# Side-chain replacements in a minibinder for a bacterial putative oxidoreductase

The target is a putative oxidoreductase from bacteria: MKPLRNSLPKISTLPLKTNVYAPFWITRAALPHLQAGSAIINTTSVQAYKPSPILLDYAQTKACLAIFTKSLAKQVAKRGIRVNAVAPGPYWTVLQSSGGQPDEKVKQFGKDTPMGRPGQPVEIAPLYVTLASDACSYTSGQVWCSDGGDGVV

The starting minibinder: SPIRVTLIIYPIDADDEEDRKEFEELEKDVQKLVDEYNAENPDFKIGVAAVPRSRDPGETDEELLKKLGKALRKALKKAKENLENQ

Folding the sequences together gives this model.
């Protein structure tokens, strides 16, 4: 199978602005207002760890966000601020398109997980709450994956 | 004064309708669980600041970043007000 030529020669800046620059600017604006006990939770992706060849631009930006999480956690640890990330696998609206017709690959994507299905948003939300809570007081710089058993992190 | 809050950063392409719905569903589910957690943990409440990216037609990158900053400040103010109203 040949790589998709059009995706490689033309790199859009939108994924960088969305997944790299915006989290950096939001964090920079927020840090002066966070006190000890506060938490930052970024959203990465399984693509940062097991990328699809057709998602080159997206995957590298999610890897940037994963490394940003780890580096920031070290910088703010002495302030009592924890920084972690959630890495979703095939989740929620992948099967819901605005045209109402998911293509064949979208319907199959969650089926390749060991659980044989995509996750629902309600199944990943508890990771955010748990990471934010005092139950995770010793957890920082980590990426928690929820991917239906793929175990890519 | 500083706020004790959890900042959730979920980057999306706001021009993609599927991304917007994904963010809205996650935000709704997270907020429900946060409300349940706060009801059981009155001495350590979680304030949630969830900031979507939304690009208007013709919006420059600088305008987008200013909009993200405004949304963040609004979310932090709301989280602080929730903590003060317990």
């Amino acid at each position: 199978m040949k790589p998709l030529r059009n995706s490689l020669p033309k790199i859009s800046t939108l994924p960088l602005k969305t997944n790299v620059y915006a989290p950096f600017w939001i964090t920079r604006a927020a840090l002066p207002h966070l006190q000890a006990g506060s938490a930052i939770i970024n959203t990465t992706s399984v693509q940062a760890y097991k990328p699809s060849p057709i998602l080159l631009d997206y995957a590298q930006t999610k890897a940037c966000l994963a490394i940003f999480t780890k580096s920031l956690a070290k910088q703010v640890a002495k302030r009592g601020i924890r920084v972690n990330a959630v890495a979703p696998g095939p989740y929620w609206t992948v099967l819901q398109s605005s045209g109402g017709q998911p293509d064949e690959k979208v319907k199959q994507f969650g089926k390749d997980t060991p659980m044989g299905r995509p996750g629902q948003p309600v199944e990943i939300a508890p990771l955010y709450v748990t990471l934010a809570s005092d139950a995770c007081s010793y957890t920082s710089g980590q990426v928690w994956c929820s991917d239906g058993g793929d175990g890519v992190v | 004064s500083p706020i004790r809050v959890t900042l959730i950063i979920y980057p999306i392409d706001a021009d993609d309708e599927e991304d917007r719905k994904e963010f809205e569903e996650l935000e709704k589910d997270v907020q429900k669980l946060v409300d349940e957690y706060n009801a059981e943990n009155p001495d350590f409440k979680i304030g949630v600041a969830a900031v979507p990216r939304s690009r208007d037609p013709g919006e420059t990158d600088e305008e987008l970043l200013k909009k993200l900053g405004k949304a963040l400040r609004k979310a932090l103010k709301k989280a602080k007000e929730n903590l003060e109203n317990q």

All structures and binding effects described here are computed rather than measured.

## L65E

Is predicted binding lower or higher after the binder replacement L65E?

Much higher. In the binder's second helix, L65 rests against target W25. Glutamate keeps that contact and adds a salt bridge to target R28, while binder D61, L64 and L68 also settle against W25. The charge pair and the fuller packing probably both help. This variant becomes the template, the best design so far, on which the next replacement is made.

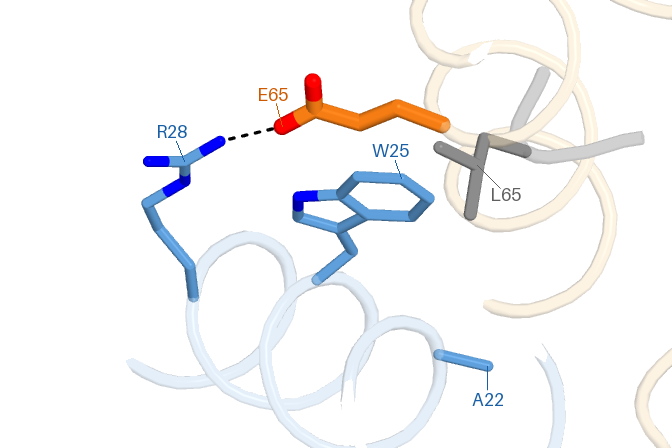
L65E beside target A22, W25 and R28, with the old side chain gray, the new one orange and target residues blue. Each close-up shows one of several predicted models, with close polar atoms joined by dashes; the text follows the consensus of the predictions, so the two can differ.

## R4Q

Should R4Q go into an affinity-maturation round?

No; it is predicted to undermine binding. R4, in the loop before the binder's first strand, touches target Q35 and G37 and forms a salt bridge with target D134. Neutral glutamine retains only the G37 contact. Binder Y37 and F44 gain contacts nearby, but these apparently cannot make up for the lost charge pair. The template keeps R4.

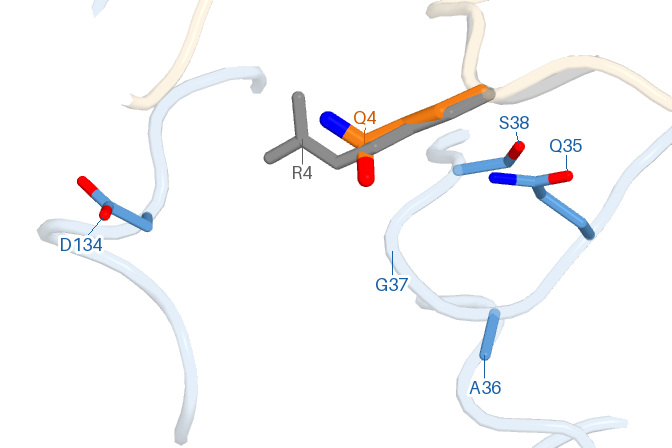
R4Q near target Q35, G37 and D134.

## R53Y

Suppose R53Y were present. Would the design be a poorer binder in the predictions?

No, a better one. Arginine and tyrosine at this loop position both lie against target T18 and A22. A rigid ring may cover these small helix residues better than a flexible, charged chain, though the unchanged partners leave the reason uncertain. Y53 joins the template.

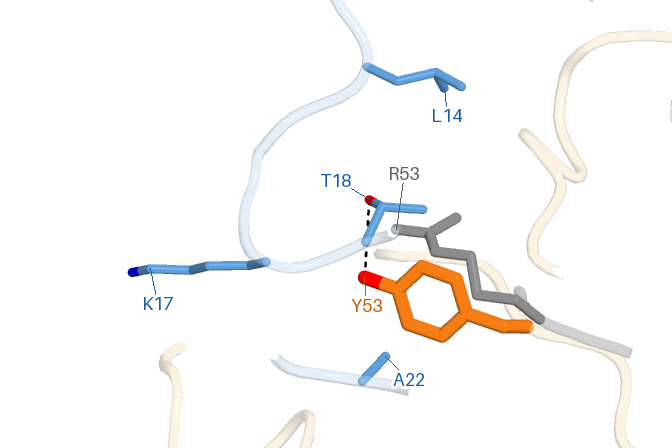
R53Y against target T18 and A22.

## L72W

True or false: with L72W, the binder is no longer expected to bind as well as the template.

False; predicted binding is about the same. L72, in the second helix, covers target A29 and A30. Tryptophan covers both and also reaches target H33, which suggests that leucine already supplies the useful nonpolar packing here. L72 stays.

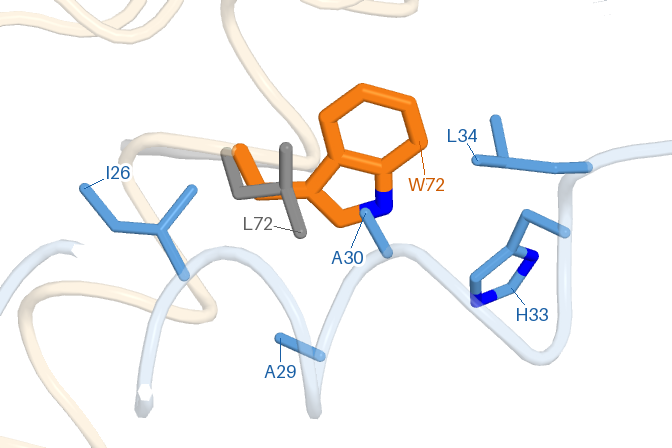
L72W beside target A29, A30 and H33.

## E65M

Is modelled binding lower or higher after E65M?

Neither; it is essentially the same. Methionine stays against target W25 but gives up the salt bridge to target R28, while the contacts of binder Y53 and R55 shift. The bridge therefore seems dispensable. Glutamate and methionine both reach farther than the original leucine, which may be what suits this helix position. The template retains E65.

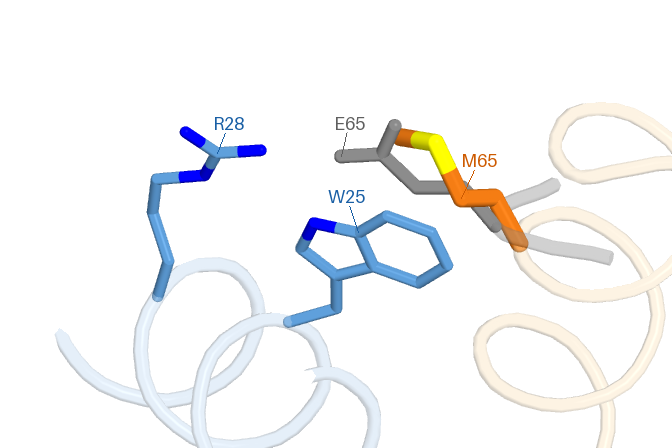
E65M next to target W25 and R28.

## T6F

Does T6F belong in an affinity-maturation round?

No; it weakens computed binding. T6 sits in the binder's first strand and contacts target A39, I41 and A132. Phenylalanine picks up target S38 but loses I41, so its broad, stiff ring may fit poorly between the target's strand and helix. The variant is set aside.

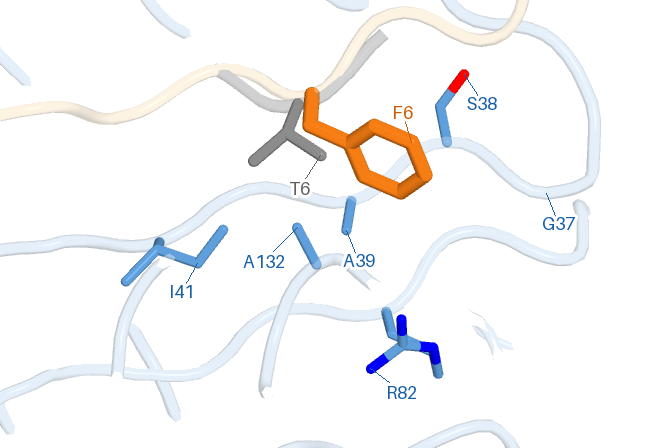
T6F among target S38, A39, I41 and A132.

## T6L

Suppose T6L were present. Would this make a poorer binder?

No, it is predicted to make a better one. Leucine lets go of target A39 but holds I41 and A132, and binder V5 and Y53 gain packing elsewhere. It is less polar than threonine and, unlike phenylalanine, stays on I41, so it plausibly matches both the chemistry and the shape of this site. L6 is carried forward.

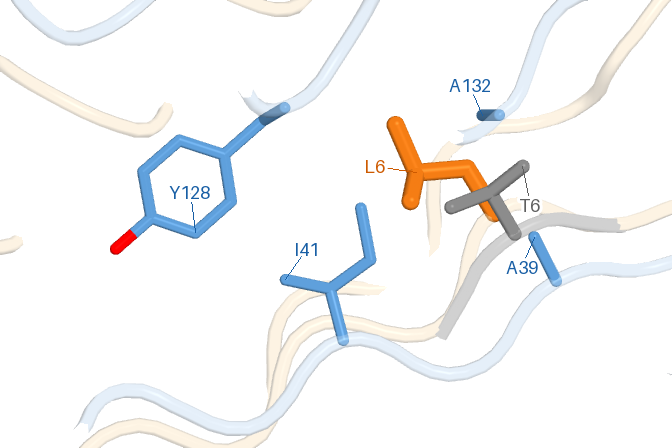
T6L with target A39, I41 and A132.

## L33V

True or false: with L33V, predicted binding falls below that of the template.

True, the variant is expected to bind less well. From the first helix, binder L33 spans target A125, P126 and V129. The shorter valine misses A125, and binder L26 loses its contact with that residue too. Reduced reach is a likely cause, and valine's lower preference for helices may add to it. L33 remains.

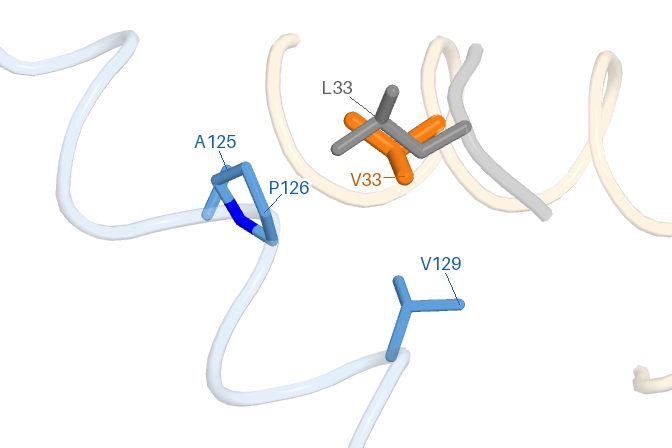
L33V facing target A125, P126 and V129.

## L7K

Is computed binding lower or higher after L7K?

Far lower. Binder L7 pairs its strand backbone with target A39 and I41 and lays its side chain on target I40. Lysine keeps I40, reaches target I26 and A30 and hydrogen-bonds to target T27. However, the backbone pairing with A39 disappears, as does the bond from binder V5 to target S38. Placing a charge in these largely nonpolar surroundings probably costs more than the new contacts return. The template keeps L7.

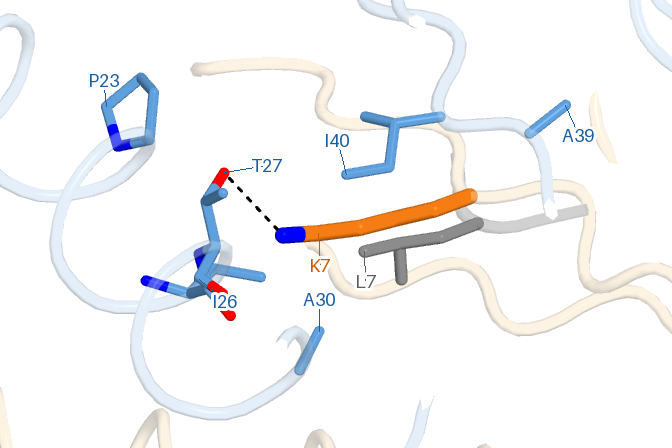
L7K among target I26, T27, A30, A39 and I40.

## R55V

Should R55V be included in affinity maturation?

Yes; it is predicted to boost binding. In the template, loop residue R55 touches and hydrogen-bonds to target T18. Valine gives up the bond but nestles against target L14, K17 and T18, and binder I9 and P11 gain contacts. A compact fit may explain this, along with removing a positive charge near target K17. V55 enters the template.

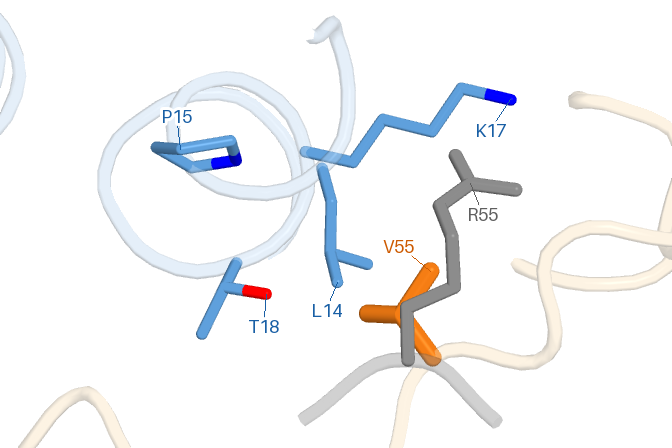
R55V beside target L14, K17 and T18.

## K21E

Suppose the binder carried K21E. Would its predicted binding suffer?

No, it is about as good as before. K21, in the first helix, leans on target L95, and glutamate touches both target V94 and L95. Neither forms a salt bridge, which may be why reversing the charge matters so little. K21 is retained.

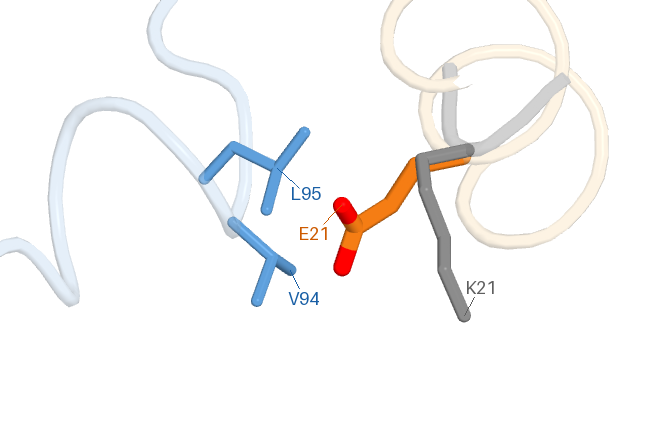
K21E near target V94 and L95.

## I46A

True or false: with I46A, the modelled binder no longer holds the target as well as the template does.

True, its predicted binding is weaker. Loop residue I46 only grazes target A132 and S133, and alanine makes no lasting contact. That loss alone explains little. Backbone hydrogen bonds involving binder I3 and R4 also change, so isoleucine may help by supporting the binder's own structure. I46 stays.

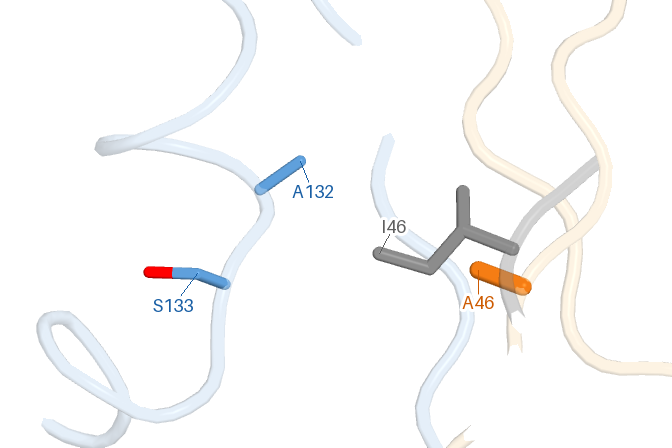
I46A near target A132 and S133.

## I8M

Is expected affinity lower or higher after I8M?

Lower. Both side chains touch target Y128 from the binder's first strand. With methionine, however, binder I9 loses its packing with target N42 and a hydrogen bond to target T43, and binder P11 leaves target N19. Beta-branched isoleucine favors strands and may hold this stretch in place better. The template keeps I8.

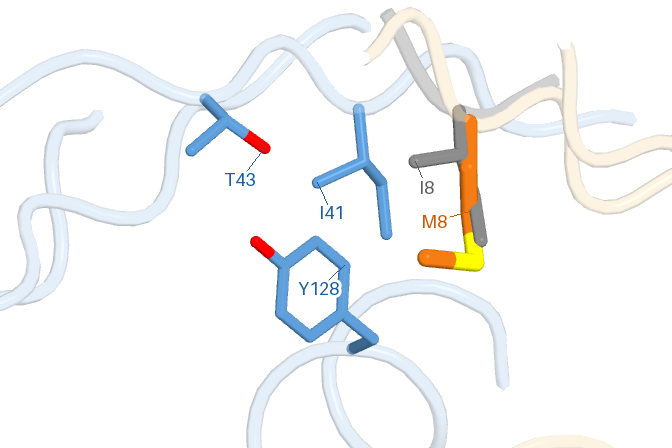
I8M with target I41, T43 and Y128.

## R4Y

Should an affinity-maturation round take up R4Y?

No; modelled binding drops. In the current template, R4 hydrogen-bonds to the backbone of target G37 and pairs with target D134. Tyrosine lies against target A36 and G37 but makes neither polar interaction. As with glutamine, the missing positive charge is a likely cause. The variant is dropped.

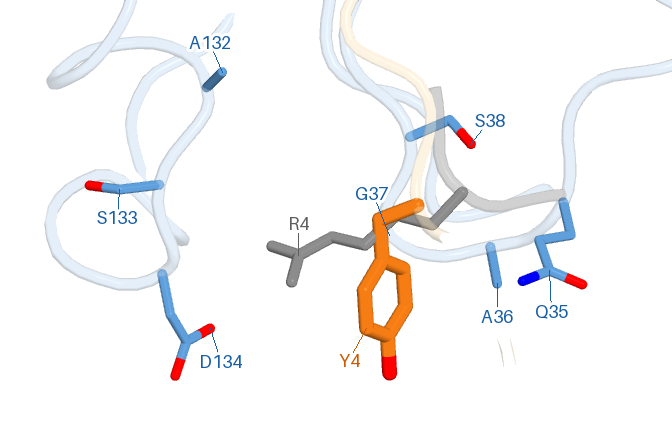
R4Y near target A36, G37 and D134.

## V55L

Suppose V55L were present. Would the design become a poorer binder?

Yes, a poorer one by prediction. Leucine meets the same target residues as valine, L14, K17 and T18, so the local contacts do not explain the result. Elsewhere, binder I9 and P11 lose the packing they gained with R55V, hinting that the larger side chain shifts how the binder sits. V55 remains.

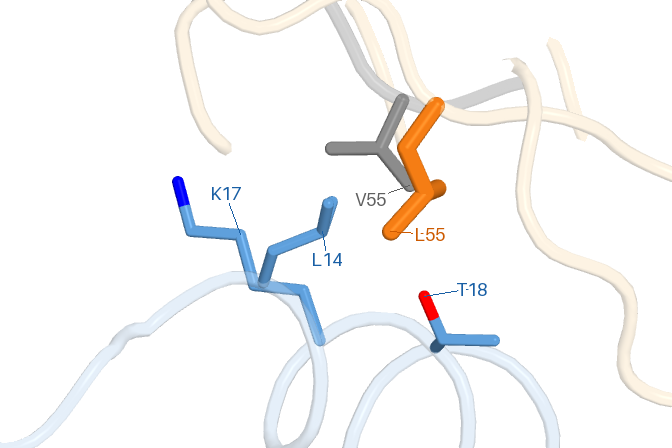
V55L against target L14, K17 and T18.

## V5N

True or false: with V5N, the binder is predicted to bind less well than the template.

False; it is expected to bind about as well. Like valine, asparagine at this strand position touches target L34 and uses its backbone to hydrogen-bond with target S38 and A39. That reliance on the backbone may explain the tolerance, although binder I3 and R4 lose some hydrogen bonds. V5 stays.

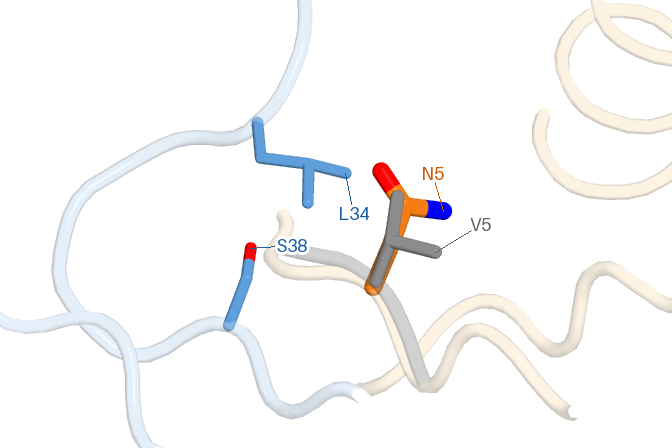
V5N beside target L34 and S38.

## R4K

Is predicted binding lower or higher after R4K?

Neither; it is essentially unchanged. Lysine loses arginine's hydrogen bond to the backbone of target G37, but still touches that residue and preserves the salt bridge to target D134. Together with the glutamine and tyrosine variants, this points to positive charge as the feature that counts in this loop position. The template keeps R4.

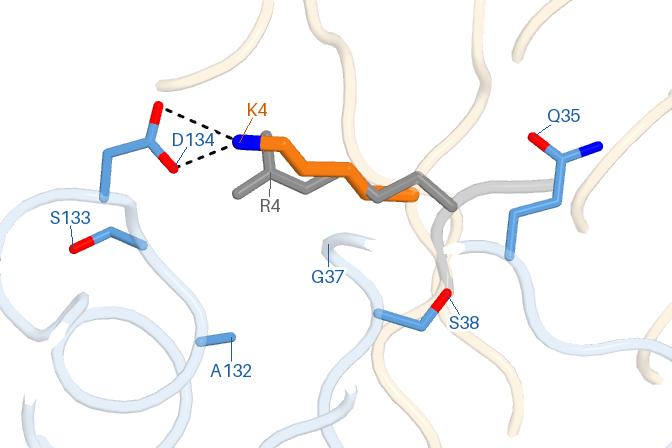
R4K near target G37 and D134.

## T6L/R53Y/R55V/L65E

The best design overall combines these four replacements: SPIRVLLIIYPIDADDEEDRKEFEELEKDVQKLVDEYNAENPDFKIGVAAVPYSVDPGETDEELEKKLGKALRKALKKAKENLENQ

Its interface is modelled with confidence, and its predicted binding is far better than that of the starting design.

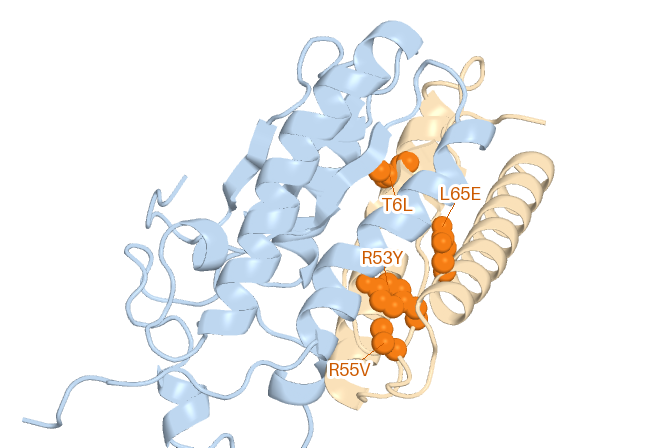
The whole final complex, with the target pale blue, the binder pale orange and the side chains of T6L/R53Y/R55V/L65E as orange spheres.

## What this target wants from a binder

The predictions favor a binder strand, positions 5 to 9, whose backbone pairs with target A39, I41 and T43. Its central side chains do best when nonpolar and suitably shaped: leucine at 6 against target I41 and A132, leucine at 7 on target I40, and isoleucine at 8 on target Y128. Just before the strand, position 4 calls for arginine or lysine to meet target D134.

On one flank, the predictions favor leucine at binder position 33, long enough to span target A125, P126 and V129, and isoleucine over alanine at 46. On the other, they favor tyrosine at 53 over target T18 and A22, a compact valine at 55 against target L14, K17 and T18, and a long side chain at 65 on target W25, either methionine or a glutamate that also pairs with target R28.

Binder positions 5, 21 and 72 accept the replacements tried with little predicted effect. The predictions argue most strongly against lysine at 7, and also against losing the positive charge at 4, phenylalanine at 6, methionine at 8, smaller side chains at 33 or 46, and enlarging valine to leucine at 55.